Designing a minibinder against a ChrR-like cupin domain

The binder covers a patch of loops, and the mostly nonpolar strand residues beside them, on a ChrR-like cupin domain-containing protein from Pseudomonadota. None of these binders has been made or tested, so all structures and binding effects are predictions.

Target sequence: MMTAIDRQHSGSHRIDTTLNDWQETGSPGFWMKPIFKDSQTGVSTALMKIDPGAYTPDHAHDQLEEIYVLDGDFYDAEHSYGPGHYCQRAIGAMHEAGSKGGCTMLLMYRR

Starting binder, 69 residues: QPLTREEYERMAEALKREDPALYEAVREAQRRYSGRGLLAVMEEKFPDYADRFEAFNERHPGFSYFNLI

Backbone model:
């Protein structure tokens, strides 16, 4: 199993996430493939997959959250997001999320 | 066993009714400790509530399975 890229590596890096397995997140129907993690700042990038019908209740993050939809769609209380759509959540913004038909996305946390 | 929105709402309302203080601790966990499993957060950050949370989960199987993502 390939681990996420760590900030202490220099230069350019290539990974092929199609070679990695989806990892359980502990929330049924939410799966993750880590890509990058800066353990000092908590900045990170991962793929997330949401199974059809999965739902996560209201929560907030202590980092800026950015989401770019690759396939399928997900919803929150205000919008539905499909391929090519981008969602940004400010630090502390409470949100729920779910997907009726399933979804894959690029998930990023920034300072 | 994916948690549905309707299942969450029923269980959250039951928690609020049965143990309002525990409900507020769970809401605080939802606000502050995303990216982790709810049971693990309750055990580590809210230890005074951990036994009550586990007792609630015995009555309502499945509530502790979602992560705060």
């Amino acid at each position: 199993m390939m681990t996420a890229i760590d900030r202490q590596h220099s230069g350019s890096h290539r990974i092929d996430t199609t070679l990695n397995d989806w990892q359980e997140t502990g929330s049924p129907g939410f799966w993750m493939k880590p890509i990058f993690k800066d353990s000092q700042t908590g900045v990170s990038t991962a793929l997330m997959k949401i199974d059809p019908g999965a739902y996560t209740p209201d929560h907030a993050h202590d980092q800026l959250e950015e989401i770019y939809v690759l396939d399928g769609d997900f919803y929150d209380a205000e919008h539905s997001y499909g391929p090519g759509h981008y969602c940004q959540r400010a630090i502390g913004a409470m949100h729920e999320a779910g997907s009726k038909g399933g979804c894959t996305m690029l998930l990023m946390y920034r300072r | 066993q994916p948690l549905t929105r309707e299942e969450y709402e029923r269980m959250a309302e039951a928690l609020k009714r049965e143990d309002p203080a525990l409900y507020e601790a769970v809401r605080e966990a939802q606000r502050r400790y995303s990216g982790r499993g709810l049971l693990a957060v309750m055990e580590e950050k809210f230890p005074d509530y951990a036994d009550r949370f586990e007792a609630f989960n015995e009555r309502h199987p499945g509530f502790s399975y979602f992560n705060l993502i």

At the start, the binder's first helix lays Arg5 and Tyr8 against the target's Tyr55, and Arg5 forms a salt bridge with target Glu96. The second helix and following loop meet the target around Asp58 to His61. The binder's tail runs past target Ser27, ending with Ile69 against target Phe30 and Met48. Each design edits the best design so far and is compared with it.

The first design combines R5Q and Y8V and is computed to be unfavorable. The binder can no longer be placed reliably. Glutamine lacks the charge for the Glu96 salt bridge, and valine offers much less surface than tyrosine to the target's Tyr55 and Pro57. Either loss could be responsible.

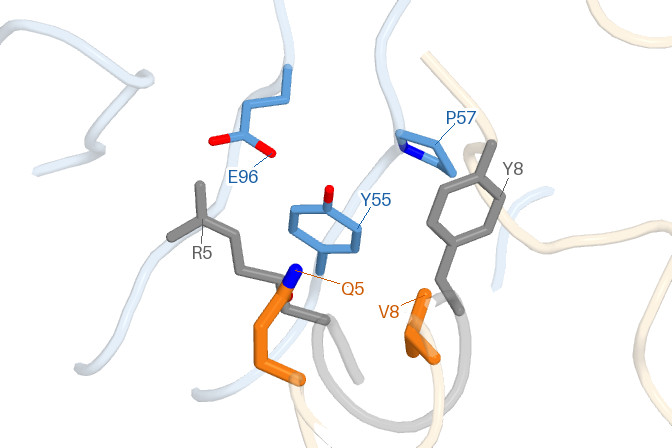
R5Q and Y8V near target Tyr55, Pro57 and Glu96, with old side chains gray, new ones orange and target residues blue. Here and below, any dashes link polar atoms that lie close in one sampled model; the text goes by what most predictions agree on, which may be fewer bonds.

F66P, in the tail, is computed to be favorable and is carried forward. Phenylalanine rested on the target's Pro57, whereas proline sits against target Gly26 and Ser27 and hydrogen-bonds to Ser27 through its backbone. Binder Leu3 now touches Pro57 and makes a backbone hydrogen bond with target Tyr55, although binder Gln30 and Asn67 give up some contacts. Proline restricts the backbone, which may hold the tail in a shape that suits this loop.

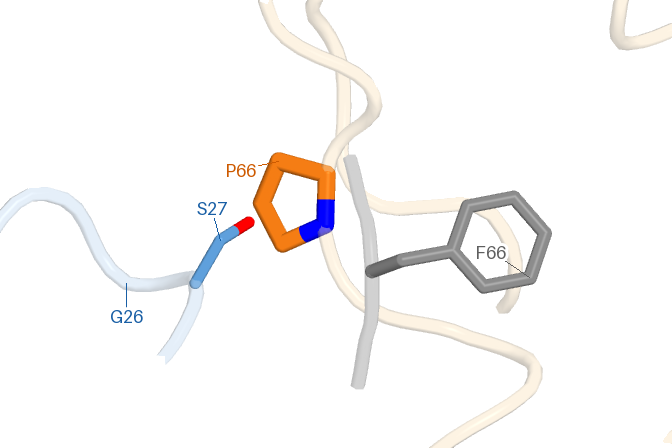
F66P beside target Gly26 and Ser27.

Together, L3K and R5S are computed to be strongly unfavorable. The model finds no dependable binding position. Lysine puts a charge where leucine met the target's nonpolar Pro57, and serine is too short and lacks the charge to replace arginine at target Tyr55 and Glu96.

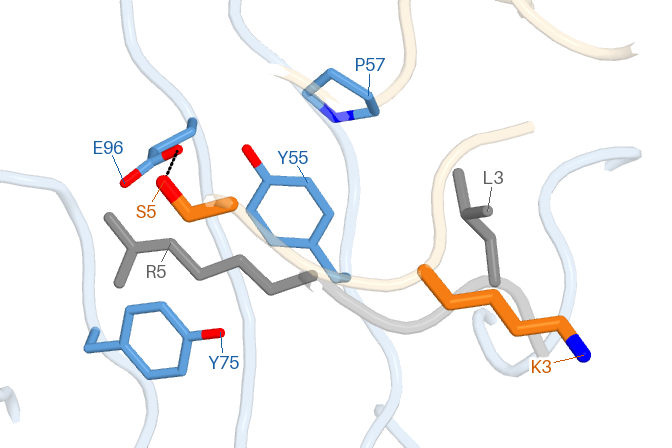
L3K and R5S with target Tyr55, Pro57, Tyr75 and Glu96.

For T4V, the computed effect is also strongly unfavorable. Threonine only brushed the target's Gly53 and Tyr55, so contacts do not explain why the binder's placement becomes uncertain. Valine is similar in shape but has no hydroxyl, and a threonine just before a helix often caps it by hydrogen-bonding to the backbone. The damage may therefore lie within the binder.

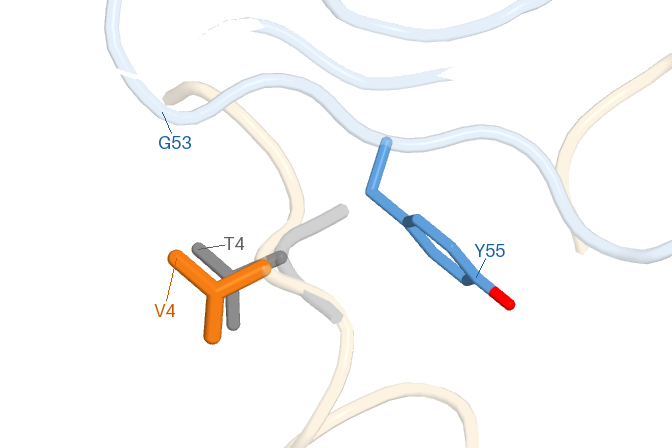
T4V near target Gly53 and Tyr55.

Pairing R5Q with P66K is computed to be very unfavorable. No convincing complex emerges. The pair removes both the charge that met target Glu96 and the rigid ring beside target Gly26 and Ser27. Arg5 has only been replaced alongside other edits, so its own share remains unknown.

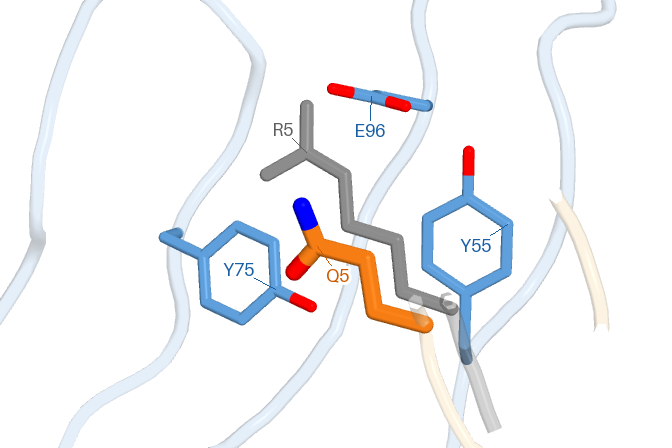
R5Q with target Tyr55, Tyr75 and Glu96.

The next design, S34T with I69L, is computed to be unfavorable. Binder Ser34 touched the target's His59 and hydrogen-bonded to the backbone of Ala60, while threonine merely grazes target Asp62. Ile69 lay among target Met48, Ala97, Met105 and Leu107. Leucine keeps Met48 and meets Phe30, but loses the others and a backbone hydrogen bond to target His95. Both edits preserve chemical character, which suggests that shape matters at one or both positions.

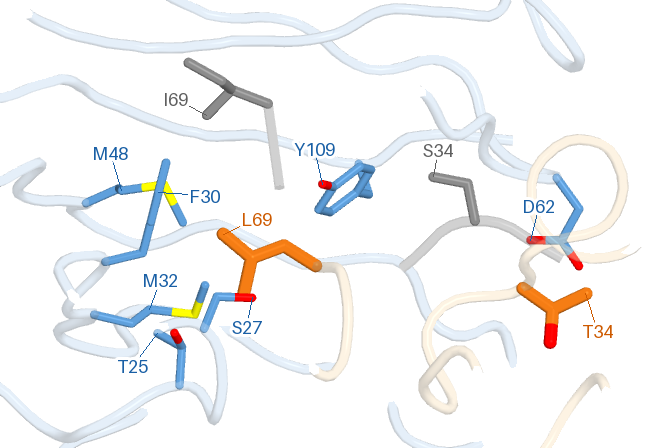
S34T and I69L with target residues including Phe30, Met48 and Asp62.

Q30K, in the second helix, is computed to be unfavorable. Like glutamine, lysine only skims the target from Pro57 to Ala60, even with acidic Asp58 nearby. Meanwhile binder Pro2 loses target Gly29, and binder Leu3 loses its hold on target Tyr55 and Pro57. The cost may come from this distant shift.

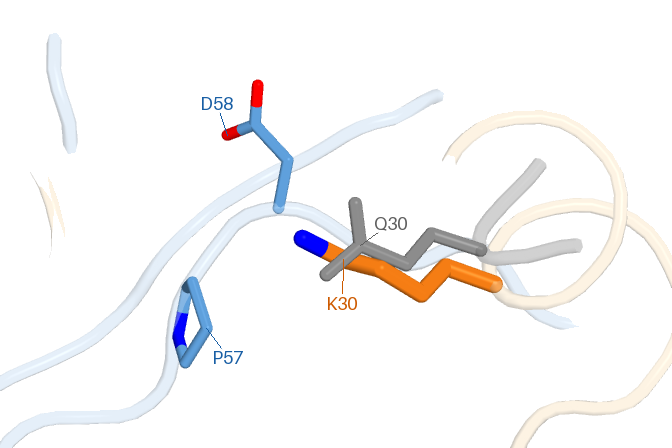
Q30K near target Pro57 and Asp58.

With I69Q, the computed result is sharply unfavorable. The binder's position is left unresolved. A polar amide replaces the hydrocarbon that nestled against the target's Met48, Met105 and Leu107. Burying an amide is costly unless it finds hydrogen-bond partners, so this pocket probably prefers a nonpolar side chain.

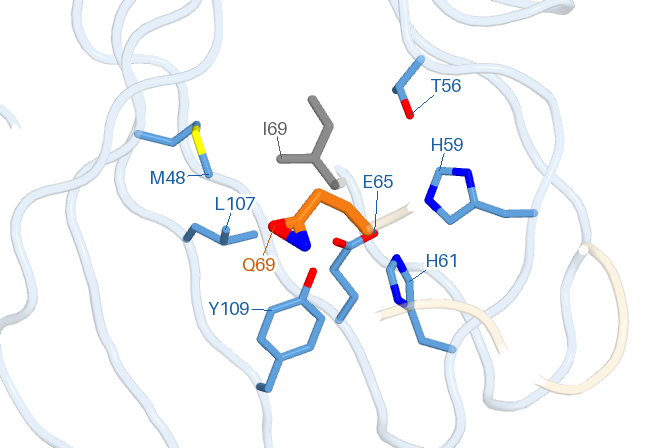
I69Q among target residues including Met48, His59, His61 and Leu107.

T4M and Q30N together are computed to be highly unfavorable. Neither original side chain made more than glancing contact, yet the model cannot settle on a complex. Methionine, like valine, would remove the possible helix cap at binder position 4, though the shorter side chain at 30 could also contribute.

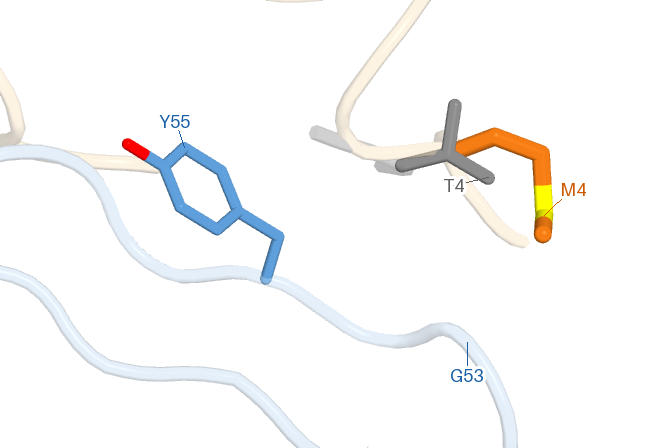
T4M near target Gly53 and Tyr55.

Changing the end of the tail with L68P and I69V is computed to be favorable, and both edits are kept. Pro68 retains leucine's contacts with the target's Ser27 and Phe30 and rests on Thr56, but drops the backbone hydrogen bonds to Thr56 and His59. Val69 fits against target Phe30, Met48, Ile67 and Leu107, and its backbone bonds to His59 and His95. Binder Asn67 gains a hydrogen bond to the backbone of target Pro57, while binder Leu3 loses touch with that residue. A stiffer tail with a smaller nonpolar tip may seat better, but neither edit can be credited alone.

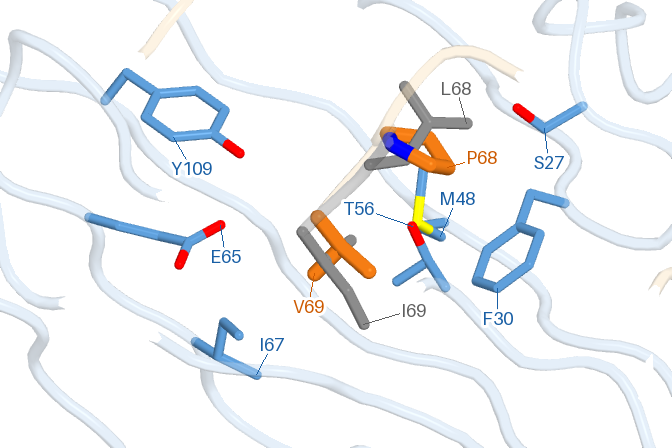
L68P and I69V with target residues including Ser27, Phe30, Met48, Thr56 and Ile67.

R31I plus Y65D is computed to be unfavorable by a wide margin. Binder Arg31 lay along the target's Met94, and binder Tyr65 covered target Ser27 and Pro28. Their shorter replacements hardly reach these surfaces. Binder Leu3 and Asn67 also lose hydrogen bonds, and Pro68 leaves target Thr56, suggesting a broadly loosened interface.

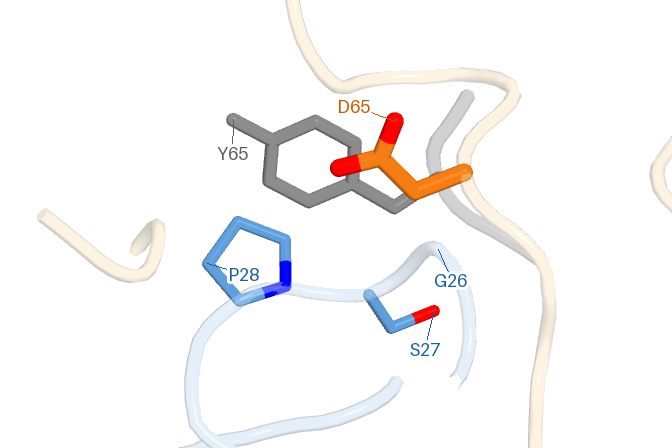
Y65D beside target Gly26, Ser27 and Pro28.

The computed effect of P2S with Y65R is strongly unfavorable as well. Binder Pro2 touched the target's Pro28, Gly29 and Ala54, and serine keeps only Ala54. Arginine at 65 keeps Pro28 but loses Ser27. Elsewhere, binder Asn67 loses its bond to target Pro57, and Val69 leaves target Ile67. Both replacements are more polar and may cover the Pro28 loop less well.

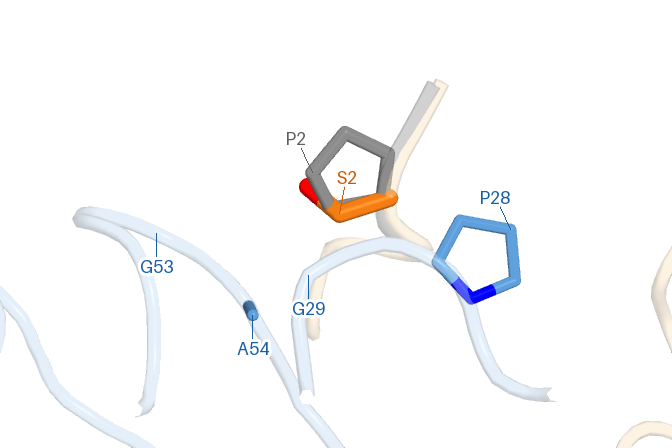
P2S near target Pro28, Gly29, Gly53 and Ala54.

P66N is computed to be very unfavorable. Asparagine keeps the backbone bond to target Ser27 and adds a hydrogen bond to the backbone of Thr25, and binder Leu3 regains target Pro57. However, the contact with target Gly26 goes, as does binder Asn67's bond to Pro57. A new hydrogen bond apparently cannot replace proline's shape and rigidity.

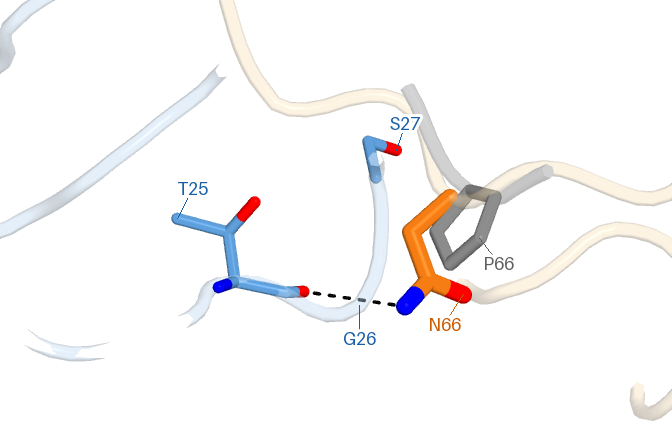
P66N with target Thr25, Gly26 and Ser27.

P66F, which restores the starting residue, is computed to be strongly unfavorable. The ring returns to the target's Pro57, leaving Gly26 and Ser27. Binder Ser34 gains a hydrogen bond to target His61, but binder Tyr65, Asn67 and Pro68 lose contacts with target Ser27, Pro57 and Thr56, respectively. This supports the idea that Pro66 positions its neighbors.

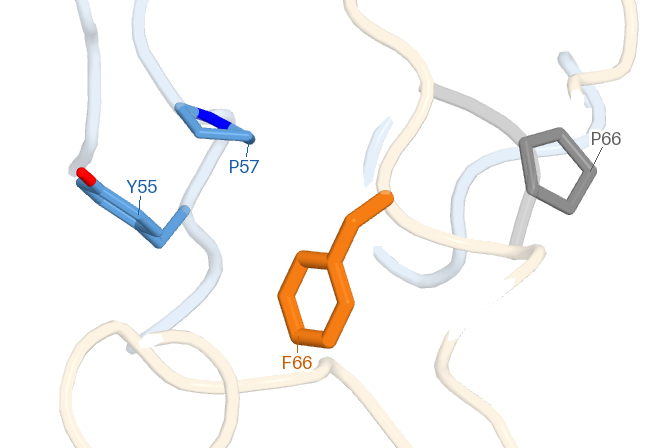
P66F near target Tyr55 and Pro57.

When P66N is combined with P68A, the computed outcome is again very unfavorable. With asparagine alone the binder could still be placed, and now it cannot. Alanine offers less surface to the target's Ser27, Phe30 and Thr56, and losing both prolines probably leaves the tail too flexible.

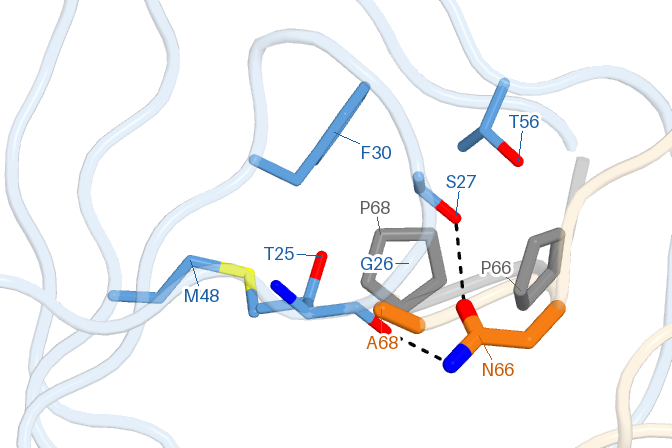
P66N and P68A with target residues including Gly26, Ser27, Phe30 and Thr56.

P2I with Q30R is computed to be strongly favorable and becomes the best design so far. Binder Ile2 touches the same target residues as proline did: Pro28, Gly29 and Ala54. Where glutamine only grazed the target, Arg30 lies against Pro57 and His59 and makes a backbone hydrogen bond with Ala60. Binder Val69 loses contact with target Ile67. Arginine's broad, flat end may suit these rings better than lysine's tip did, though the gain could come from either edit.

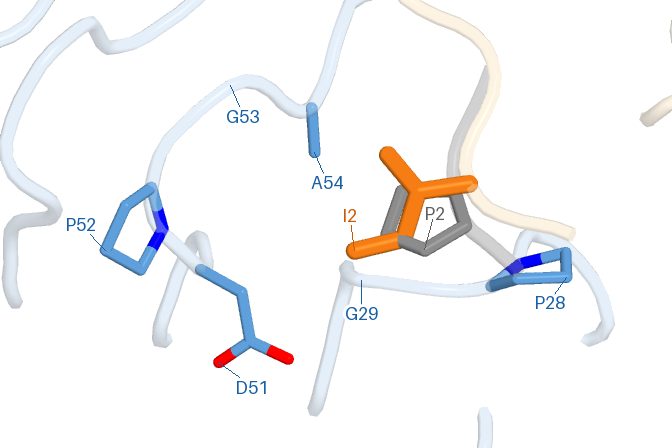
P2I near target residues including Pro28, Gly29 and Ala54.

I2P together with N67P is computed to be highly unfavorable. Position 2 again keeps the same partners. Binder Asn67 hydrogen-bonded to the target's Thr56 and the backbone of Pro57, whereas proline, which has no hydrogen-bond donor, retains only the contact with target His59. Those lost bonds are a plausible cause, but removing isoleucine may also matter.

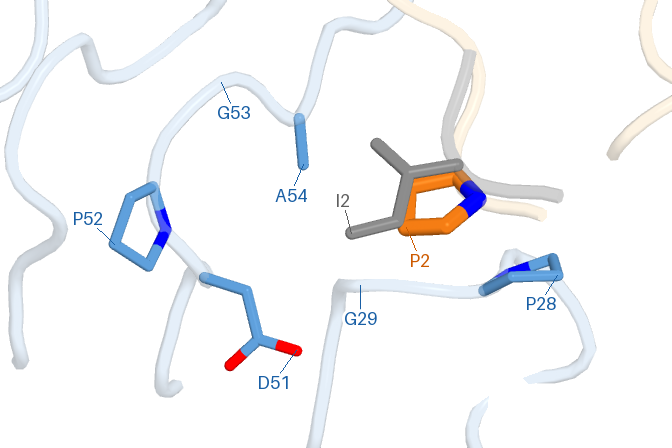
I2P near target residues including Pro28, Gly29 and Ala54.

E28A, in the second helix, is computed to be unfavorable. Neither residue has lasting contact with the target. Even so, binder Arg30 and Ser34 both lose target His59, and Ser34 loses its bond to Ala60. Binder Glu28 may help indirectly by positioning this helix.

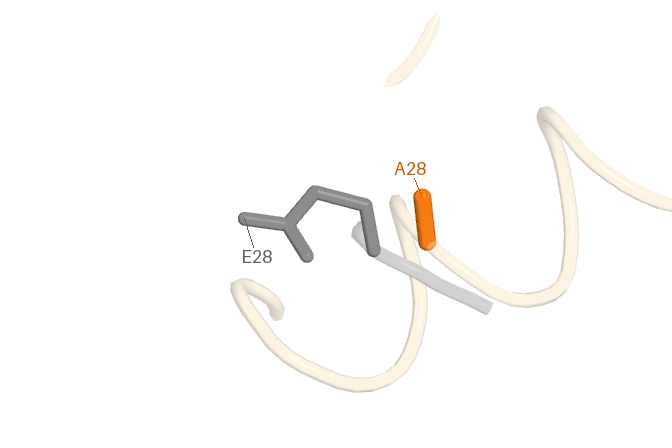
E28A, with no target residue close enough to be drawn.

E58A, in the fourth helix, is computed to be essentially neutral and is not carried forward. Neither side chain steadily touches the target, which fits the lack of change.

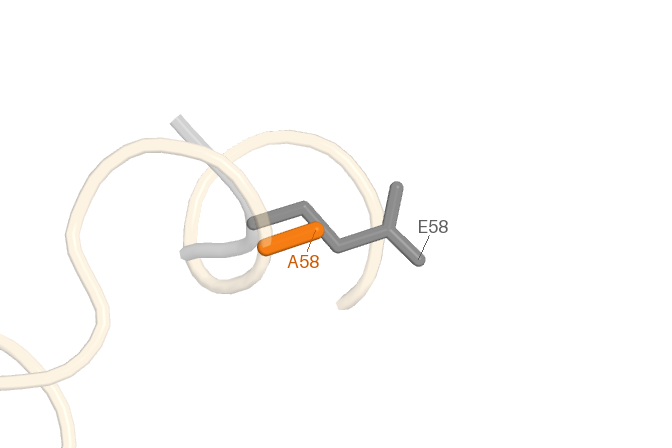
E58A, with no target residue near enough to show.

The best design overall carries P2I, Q30R, F66P, L68P and I69V. It is predicted to be far better than the start, and its interface is modelled with confidence.

Final binder: QILTREEYERMAEALKREDPALYEAVREARRRYSGRGLLAVMEEKFPDYADRFEAFNERHPGFSYPNPV

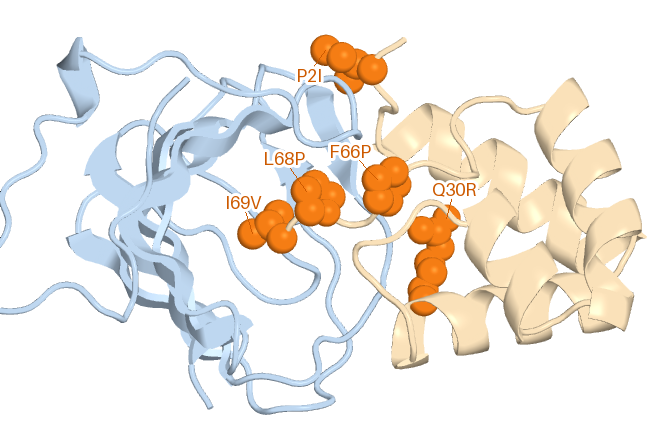
The whole final complex, with the target pale blue, the binder pale orange and side chains that differ from the start as orange spheres.

Against this target, the predictions favor a stiff binder tail with a compact nonpolar tip. The clearest preferences are proline at 66, beside target Gly26 and Ser27, and a nonpolar residue at 69, against target Phe30, Met48 and Leu107. Support for Pro68, for hydrogen-bonding Asn67 and for aromatic Tyr65 comes from paired edits and is less certain.

With the same caution, they favor nonpolar binder residues at 2 and 3, Arg5 for target Glu96, and Tyr8 over target Tyr55 and Pro57. They also favor Arg30 and a small Ser34 at target His59, and a long side chain at 31 for target Met94. Binder Thr4 and Glu28 appear worth keeping despite little or no direct contact. The predictions argue against glutamine at 69, lysine at 30, and trading Pro66 for a bulkier ring or an extra hydrogen bond.